User: What is the target, and where does the binder sit?

Model: It is a Ty1/copia-type reverse transcriptase domain-containing protein from flowering plants, possibly just one domain. The site spans helices and neighbouring loops, mixing hydrophobic side chains with polar and positively charged ones.

User: The target sequence is: MDTCKEASTPMGTSCYLDKDESGKGVNETMFRGMIGSLLYLTASRPDIMQSVCVCARYQANPKESHLTAVKRILKYLKGTSSFGL

The starting 92-residue minibinder is: PPENELRKEFVIVIAMIFDFVGNNPEEMKEAFGLSDEDAKKLYSLYKKYVSKVREDKGYSPKKKNFKKAFNNPEFKKSLTDLAELFVELVLQ

In silico complex, binder last:
Amino acid sequence: MDTCKEASTPMGTSCYLDKDESGKGVNETMFRGMIGSLLYLTASRPDIMQSVCVCARYQANPKESHLTAVKRILKYLKGTSSFGL
Amino acid sequence: PPENELRKEFVIVIAMIFDFVGNNPEEMKEAFGLSDEDAKKLYSLYKKYVSKVREDKGYSPKKKNFKKAFNNPEFKKSLTDLAELFVELVLQ
């Protein structure tokens, strides 16, 4: 992934994701829900866009490693969300 | 905003996740990998949140009027409570 260690996100585990073909699958509805929700937010939070887009590649057959990366993005948002006027 | 409040953007994402997953305890149990007991707890808070959505006509996490719903303290609390339980049960 192009700028993993110089990163637009604080910890970019998504920058070395692959298909993880031998990994255990995770619930597709949950994973797609998380990705779809995060993609919607990228319009107002461009700092997560690269990480979300990388994870989105694995929506068809998501694995635990992919879910771990998505949960990390959610935890990052929890700690860094801005509060609008 | 205060550190003790879940951030607005985070709770918006949580609300949208529930829109994808479904709205009964069996779907939540399956999607999130929860025990029966935890799925019932999560569903109970989800129902409270949905009831506030209906009262605040036109609510949708994807629509601009969602931000206006945060001015209603009962709506804000219901979604914050749901999101806190989601963090405890799902994001661990």

How are candidates judged?

Model: All structures and binding changes here are computed by a model, not measured. Each candidate carries mutations in the binder and is compared with the parent sequence, the best design so far, which stays unless a candidate beats it.

User: Take leucine in place of Glu3 and glutamine in place of Glu9, in helix 1. Glu3 has no stable contact; Glu9 touches target Leu41 and forms a salt bridge with Arg45. Does affinity improve?

Model: Yes, predicted affinity improves, making this the parent sequence. Leu3 meets target Ser81 and Ser82, while Gln9 keeps Leu41 and trades the salt bridge for a hydrogen bond to Ser44. The binder shifts, bringing its Leu6 against target Arg45 and its Phe10 and Val11 against target Phe83. The broader contact may explain the gain, but neither mutation can be credited alone.

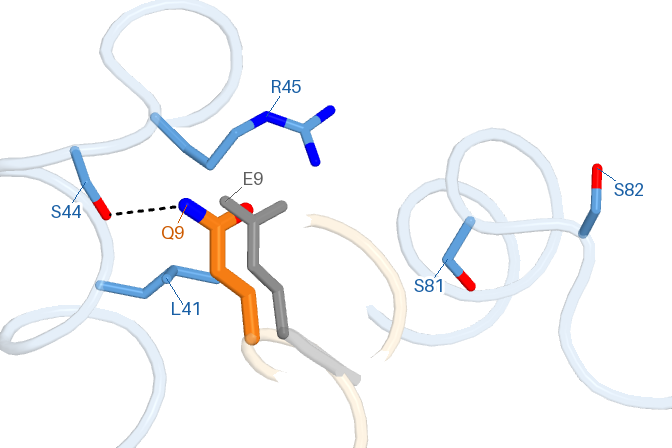
Glutamine in place of Glu9 near target Leu41, Ser44 and Arg45, with the old side chain gray, the new one orange and target residues blue. In every panel, a dashed line is a polar contact in that particular model; the text counts only contacts that most of the models share.

User: In helix 5, Thr80 touches target Phe83, and Val90 makes a backbone hydrogen bond to target Lys71. Which way does affinity move with valine in place of Thr80 and lysine in place of Val90?

Model: Sharply downward, in the prediction, with no reliable placement of the binder. Lys90 might be repelled by target Lys71, though either mutation could be responsible.

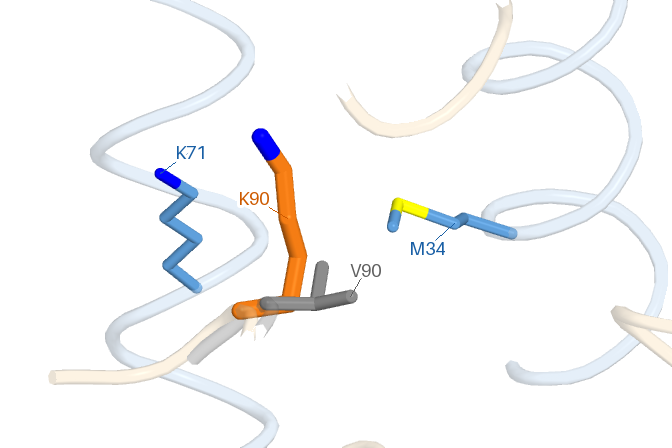
Lysine in place of Val90, with target Met34 and Lys71.

User: Phe20, in helix 1, lies over target Gly33 and Gly36. Would asparagine in its place bind weaker or stronger?

Model: Weaker, the model suggests. Asn20 touches Gly33 and hydrogen-bonds to its backbone, but loses Gly36. Glycines leave a flat patch of helix exposed, which a broad ring probably covers better than a small amide.

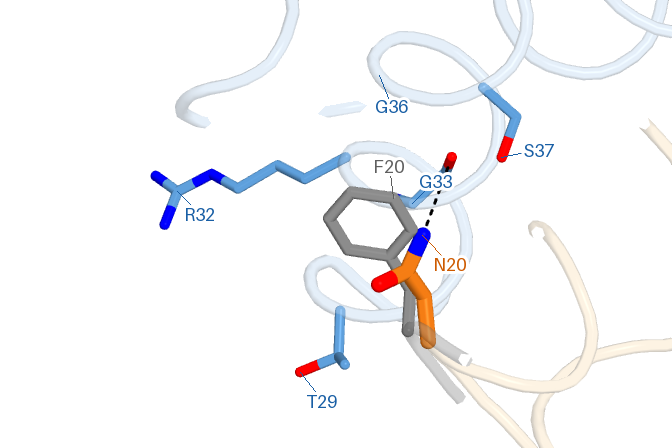
Asparagine in place of Phe20, with target Gly33, Gly36 and Ser37.

User: Phe32, in helix 2, rests against target Met30. Does isoleucine in its place improve affinity?

Model: No, predicted affinity drops steeply. Ile32 still touches Met30, and binder Ala31 joins it, so the contacts don't explain the loss. Perhaps the ring's shape matters, or its support of the binder's fold.

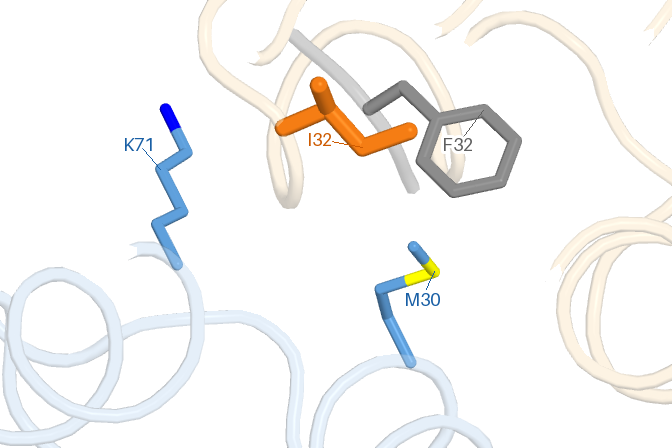
Isoleucine in place of Phe32, with target Met30 and Lys71.

User: Gln9 touches target Leu41 and hydrogen-bonds to Ser44. Where does affinity go with tyrosine in its place?

Model: Far downward, by prediction. Tyr9 touches both residues but lacks the hydrogen bond. Binder Leu3, Leu6 and Val87 also lose target Ser81, Arg45 and Phe83, respectively, suggesting that the bulky ring unsettles the wider fit.

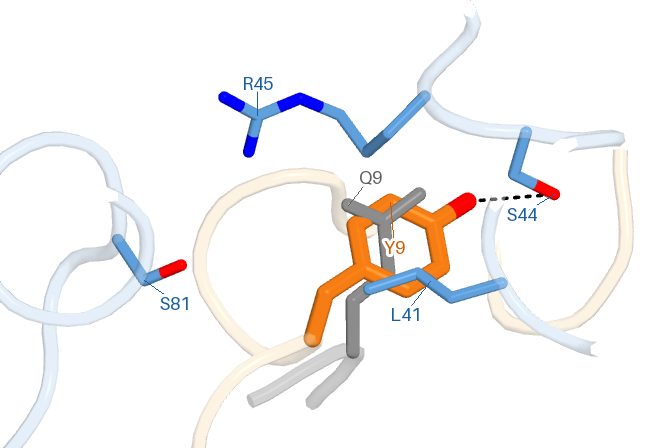
Tyrosine in place of Gln9, with target Leu41, Ser44 and Arg45.

User: Leu91, in helix 5, contacts target Lys71 and Leu74, with a backbone hydrogen bond to Lys75. Is alanine in its place weaker or stronger?

Model: Much weaker, most likely; the model cannot settle on a bound arrangement. Alanine's methyl group is probably too short to cover Leu74 and the hydrocarbon stem of Lys71.

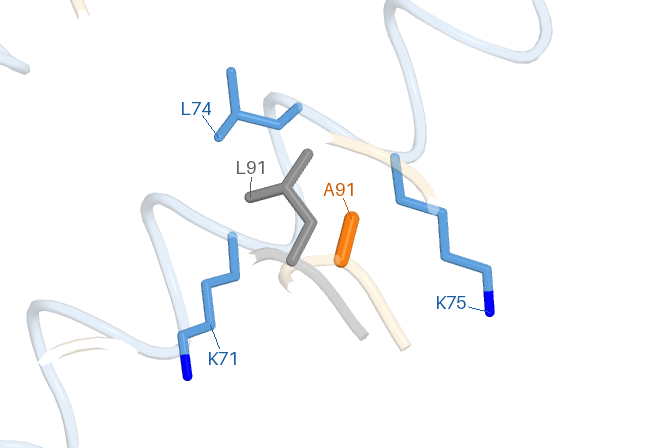
Alanine in place of Leu91, with target Lys71, Leu74 and Lys75.

User: Ile17, in helix 1, touches target Met34 and makes a backbone hydrogen bond to Ser37. Val87, in helix 5, touches target Lys78 and Phe83. Do methionine in place of Ile17 and serine in place of Val87 improve affinity?

Model: No, computed affinity falls heavily. Met17 keeps those contacts and reaches target Leu74, while Ser87 retains only Lys78. Despite gains elsewhere, binder Leu3, Arg7 and Phe10 lose target Ser82, Ser81 and Phe83, respectively. A looser hold on that end of the site may be the cause, with neither mutation singled out.

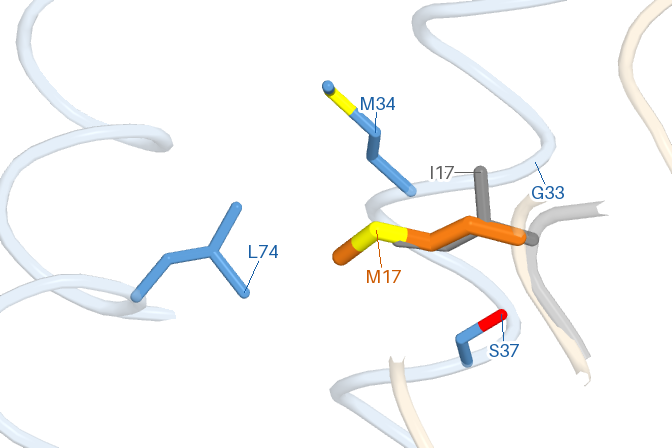
Methionine in place of Ile17, with target Met34, Ser37 and Leu74.

User: Which way does affinity move with methionine in place of Gln9 and isoleucine in place of Ala83? Gln9 meets target Leu41 and Ser44; the binder's Ala83, in helix 5, touches the target's Phe83.

Model: The prediction is strongly downward, with no trustworthy complex. Methionine gives up glutamine's polar amide, and isoleucine may crowd Phe83; either could be responsible.

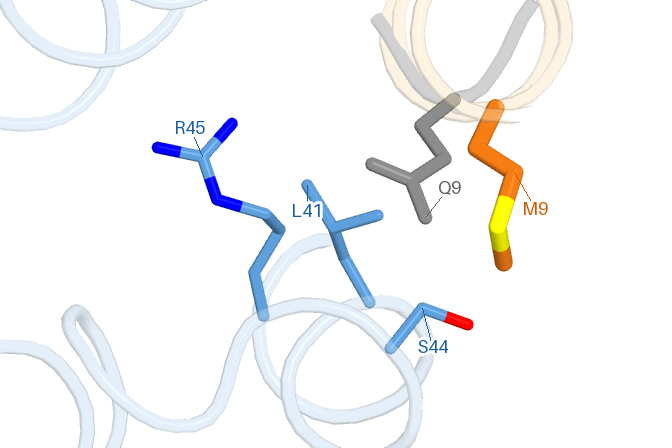
Methionine in place of Gln9, with target Leu41, Ser44 and Arg45.

User: Ala31, in helix 2, only grazes target Asn27 and Met30. Would valine in its place bind weaker or stronger?

Model: Far weaker, the model expects. Val31 does rest against Met30, so the contacts offer little explanation. Valine branches close to the backbone and suits helices less well than alanine, which may matter here.

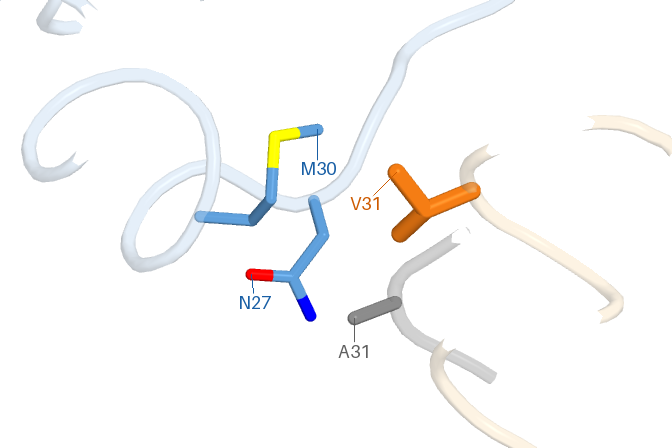
Valine in place of Ala31, with target Asn27 and Met30.

User: Leu3 touches target Ser81 and Ser82, and Val13, also in helix 1, touches target Ser37 and Leu41. Do valine in place of Leu3 and tryptophan in place of Val13 improve affinity?

Model: No, predicted affinity plunges, and the binder's position becomes uncertain. Tryptophan may be too large to fit against the target helix, though shortening residue 3 could also contribute.

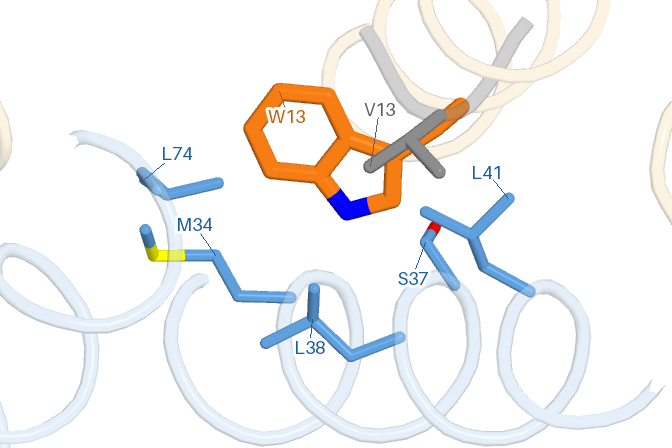
Tryptophan in place of Val13, with target Ser37, Leu38 and Leu41.

User: Glu30, in helix 2, just brushes target Asn27, while Leu91 engages target Lys71, Leu74 and Lys75. Where does affinity go with tyrosine in place of Glu30 and methionine in place of Leu91?

Model: Downward, as modelled. Tyr30 lies against Asn27 and makes a backbone hydrogen bond to it. Met91 touches Leu74 and Lys75 but loses Lys71 and the hydrogen bond, and binder Leu3 leaves target Ser82. Those losses may outweigh the gain, though the mutations' effects cannot be separated.

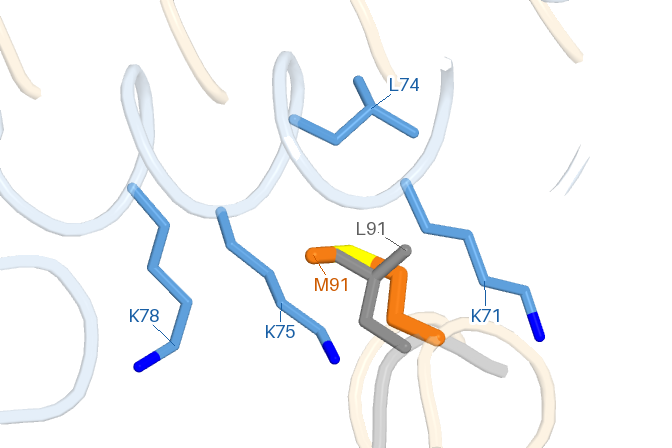
Methionine in place of Leu91, with target Lys71, Leu74 and Lys75.

User: What about just isoleucine in place of Leu91, beside those same three target residues: weaker or stronger?

Model: Weaker, in the prediction. Like methionine, Ile91 touches Leu74 and Lys75 without the Lys71 contact or the hydrogen bond. Binder Leu6 also loses target Arg45, and binder Thr80 loses target Phe83. Isoleucine is leucine's isomer, so shape seems to matter as well as hydrophobicity.

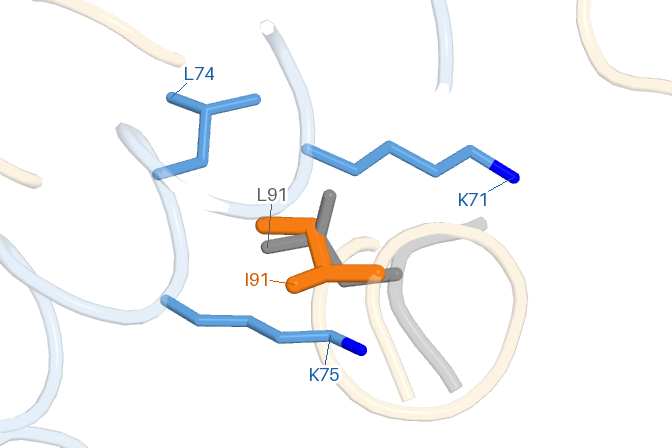
Isoleucine in place of Leu91, with target Lys71, Leu74 and Lys75.

User: Lys62, in a binder loop, has no consistent target contact, and Ala83 touches target Phe83. Does leucine in place of each improve affinity?

Model: No, expected affinity drops greatly, and no convincing complex emerges. Both candidates that enlarge Ala83 fare badly, hinting at limited room, but each carries a second mutation.

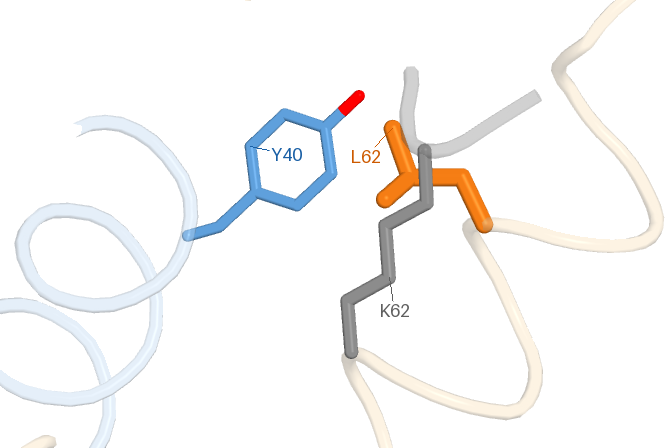
Leucine in place of Lys62 with target Tyr40, the candidate laid onto the parent sequence's pose.

User: Val13 sits against target Ser37 and Leu41. Which way does affinity move with threonine in its place?

Model: Upward, by prediction, so this becomes the parent sequence. Thr13 keeps Ser37 but not Leu41. Binder Arg7, Val21 and Ala31 gain target Phe83, Thr29 and Asn27, respectively, while Leu6 loses target Arg45. Threonine is about valine's size, and its hydroxyl may suit a serine neighbour, although no hydrogen bond appears there.

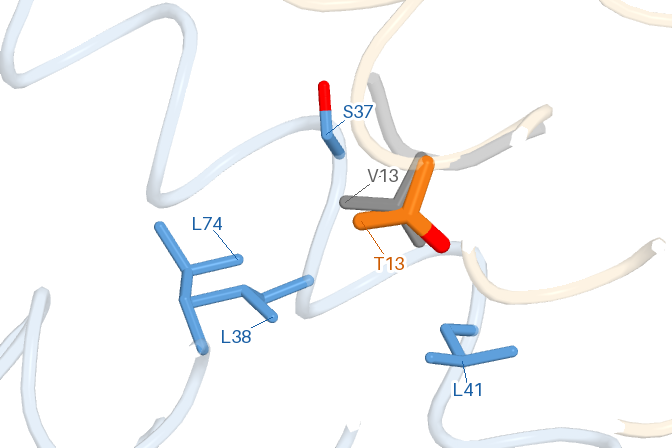
Threonine in place of Val13, with target Ser37, Leu38 and Leu41.

User: Ile17 engages target Met34 and Ser37, and Val21, a helical turn along, touches target Thr29 and Met30. Would methionine in place of Ile17 with glycine in place of Val21 bind weaker or stronger?

Model: Probably neither; predicted binding is roughly equal, so the parent sequence stays. Met17 touches Met34, Ser37 and target Leu74 without the backbone hydrogen bond, and Gly21 only skims the surface. Binder Phe18 gains target Met30, and Phe20 gains target Gly36 and Ser37, while Met16 loses Ser37 and Ala31 loses target Asn27. These changes may cancel out.

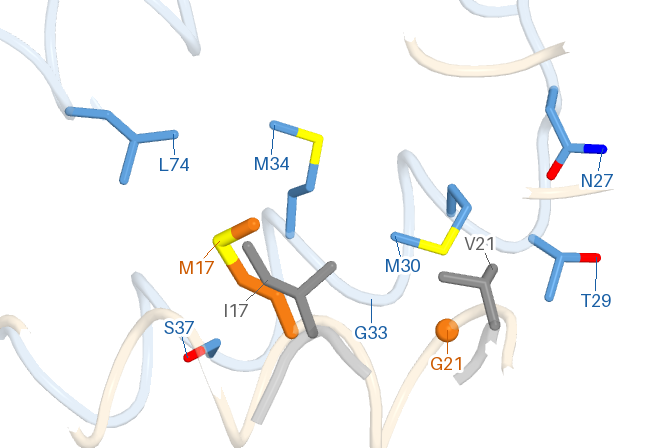
Methionine in place of Ile17 and glycine in place of Val21, with target Thr29, Met30, Met34 and Leu74.

User: Does methionine in place of Ile17, next to target Met34 and Ser37, improve affinity on its own?

Model: No, predicted affinity drops sharply. Met17 touches Met34 and target Leu74 but loses Ser37. Hydrogen bonds from binder Glu30 to target Asn27 and from binder Val90 to target Lys71 disappear, as does Ala31's contact with Asn27. Gly21 thus appears to offset methionine's cost, perhaps by giving the helix room to adjust.

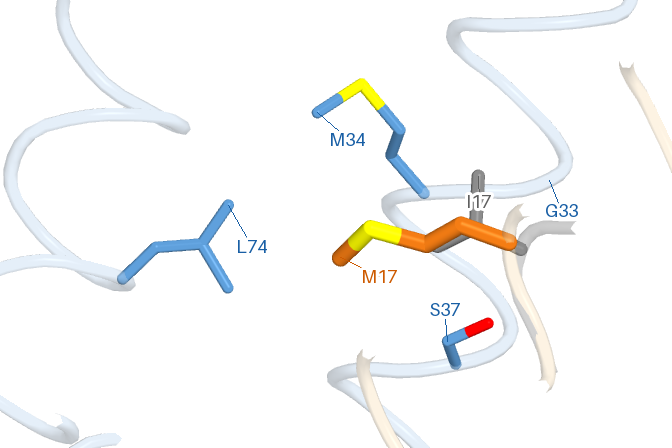
Methionine in place of Ile17, with target Met34, Ser37 and Leu74.

User: Which design is best overall?

Model: The one with leucine in place of Glu3, glutamine in place of Glu9 and threonine in place of Val13. Its interface is modelled with confidence, and its predicted binding is far better than the start's.

Its sequence is: PPLNELRKQFVITIAMIFDFVGNNPEEMKEAFGLSDEDAKKLYSLYKKYVSKVREDKGYSPKKKNFKKAFNNPEFKKSLTDLAELFVELVLQ

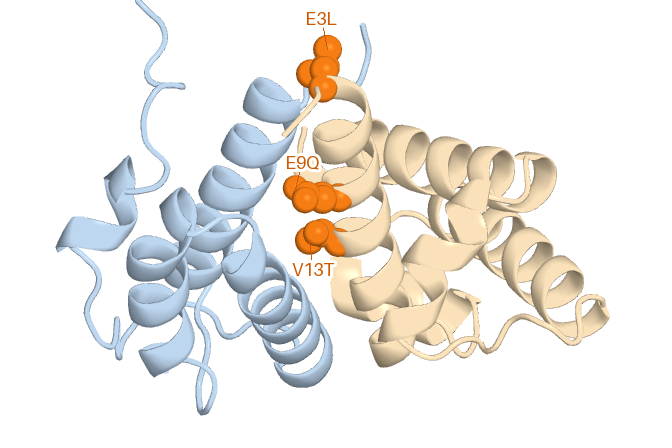
The final complex, with the target pale blue, the binder pale orange and side chains that differ from the start as orange spheres.

User: What does this target want from a binder?

Model: The predictions favor hydrophobic contacts spread over three binder helices, with modest polar residues at positions 9 and 13. In helix 1, Gln9 meets target Leu41, Thr13 meets Ser37, Ile17 meets Met34, and Phe20's ring covers Gly33. Leu3, introduced together with Gln9, reaches target Ser81 and Ser82. In helix 2, small Ala31 and aromatic Phe32 suit target Met30. In helix 5, leucine is preferred at 91, against target Lys71 and Leu74. The target's Phe83 is surrounded by binder Arg7, Phe10, Val11, Thr80, Ala83, Glu84 and Val87, though none of these is tested alone.

The predictions argue against tyrosine at 9, asparagine at 20, valine at 31, isoleucine at 32, alanine or isoleucine at 91, and methionine at 17 while Val21 remains. Bulk at 13 or 83, serine at 87 and lysine at 90 look risky too, but appear only in paired mutations.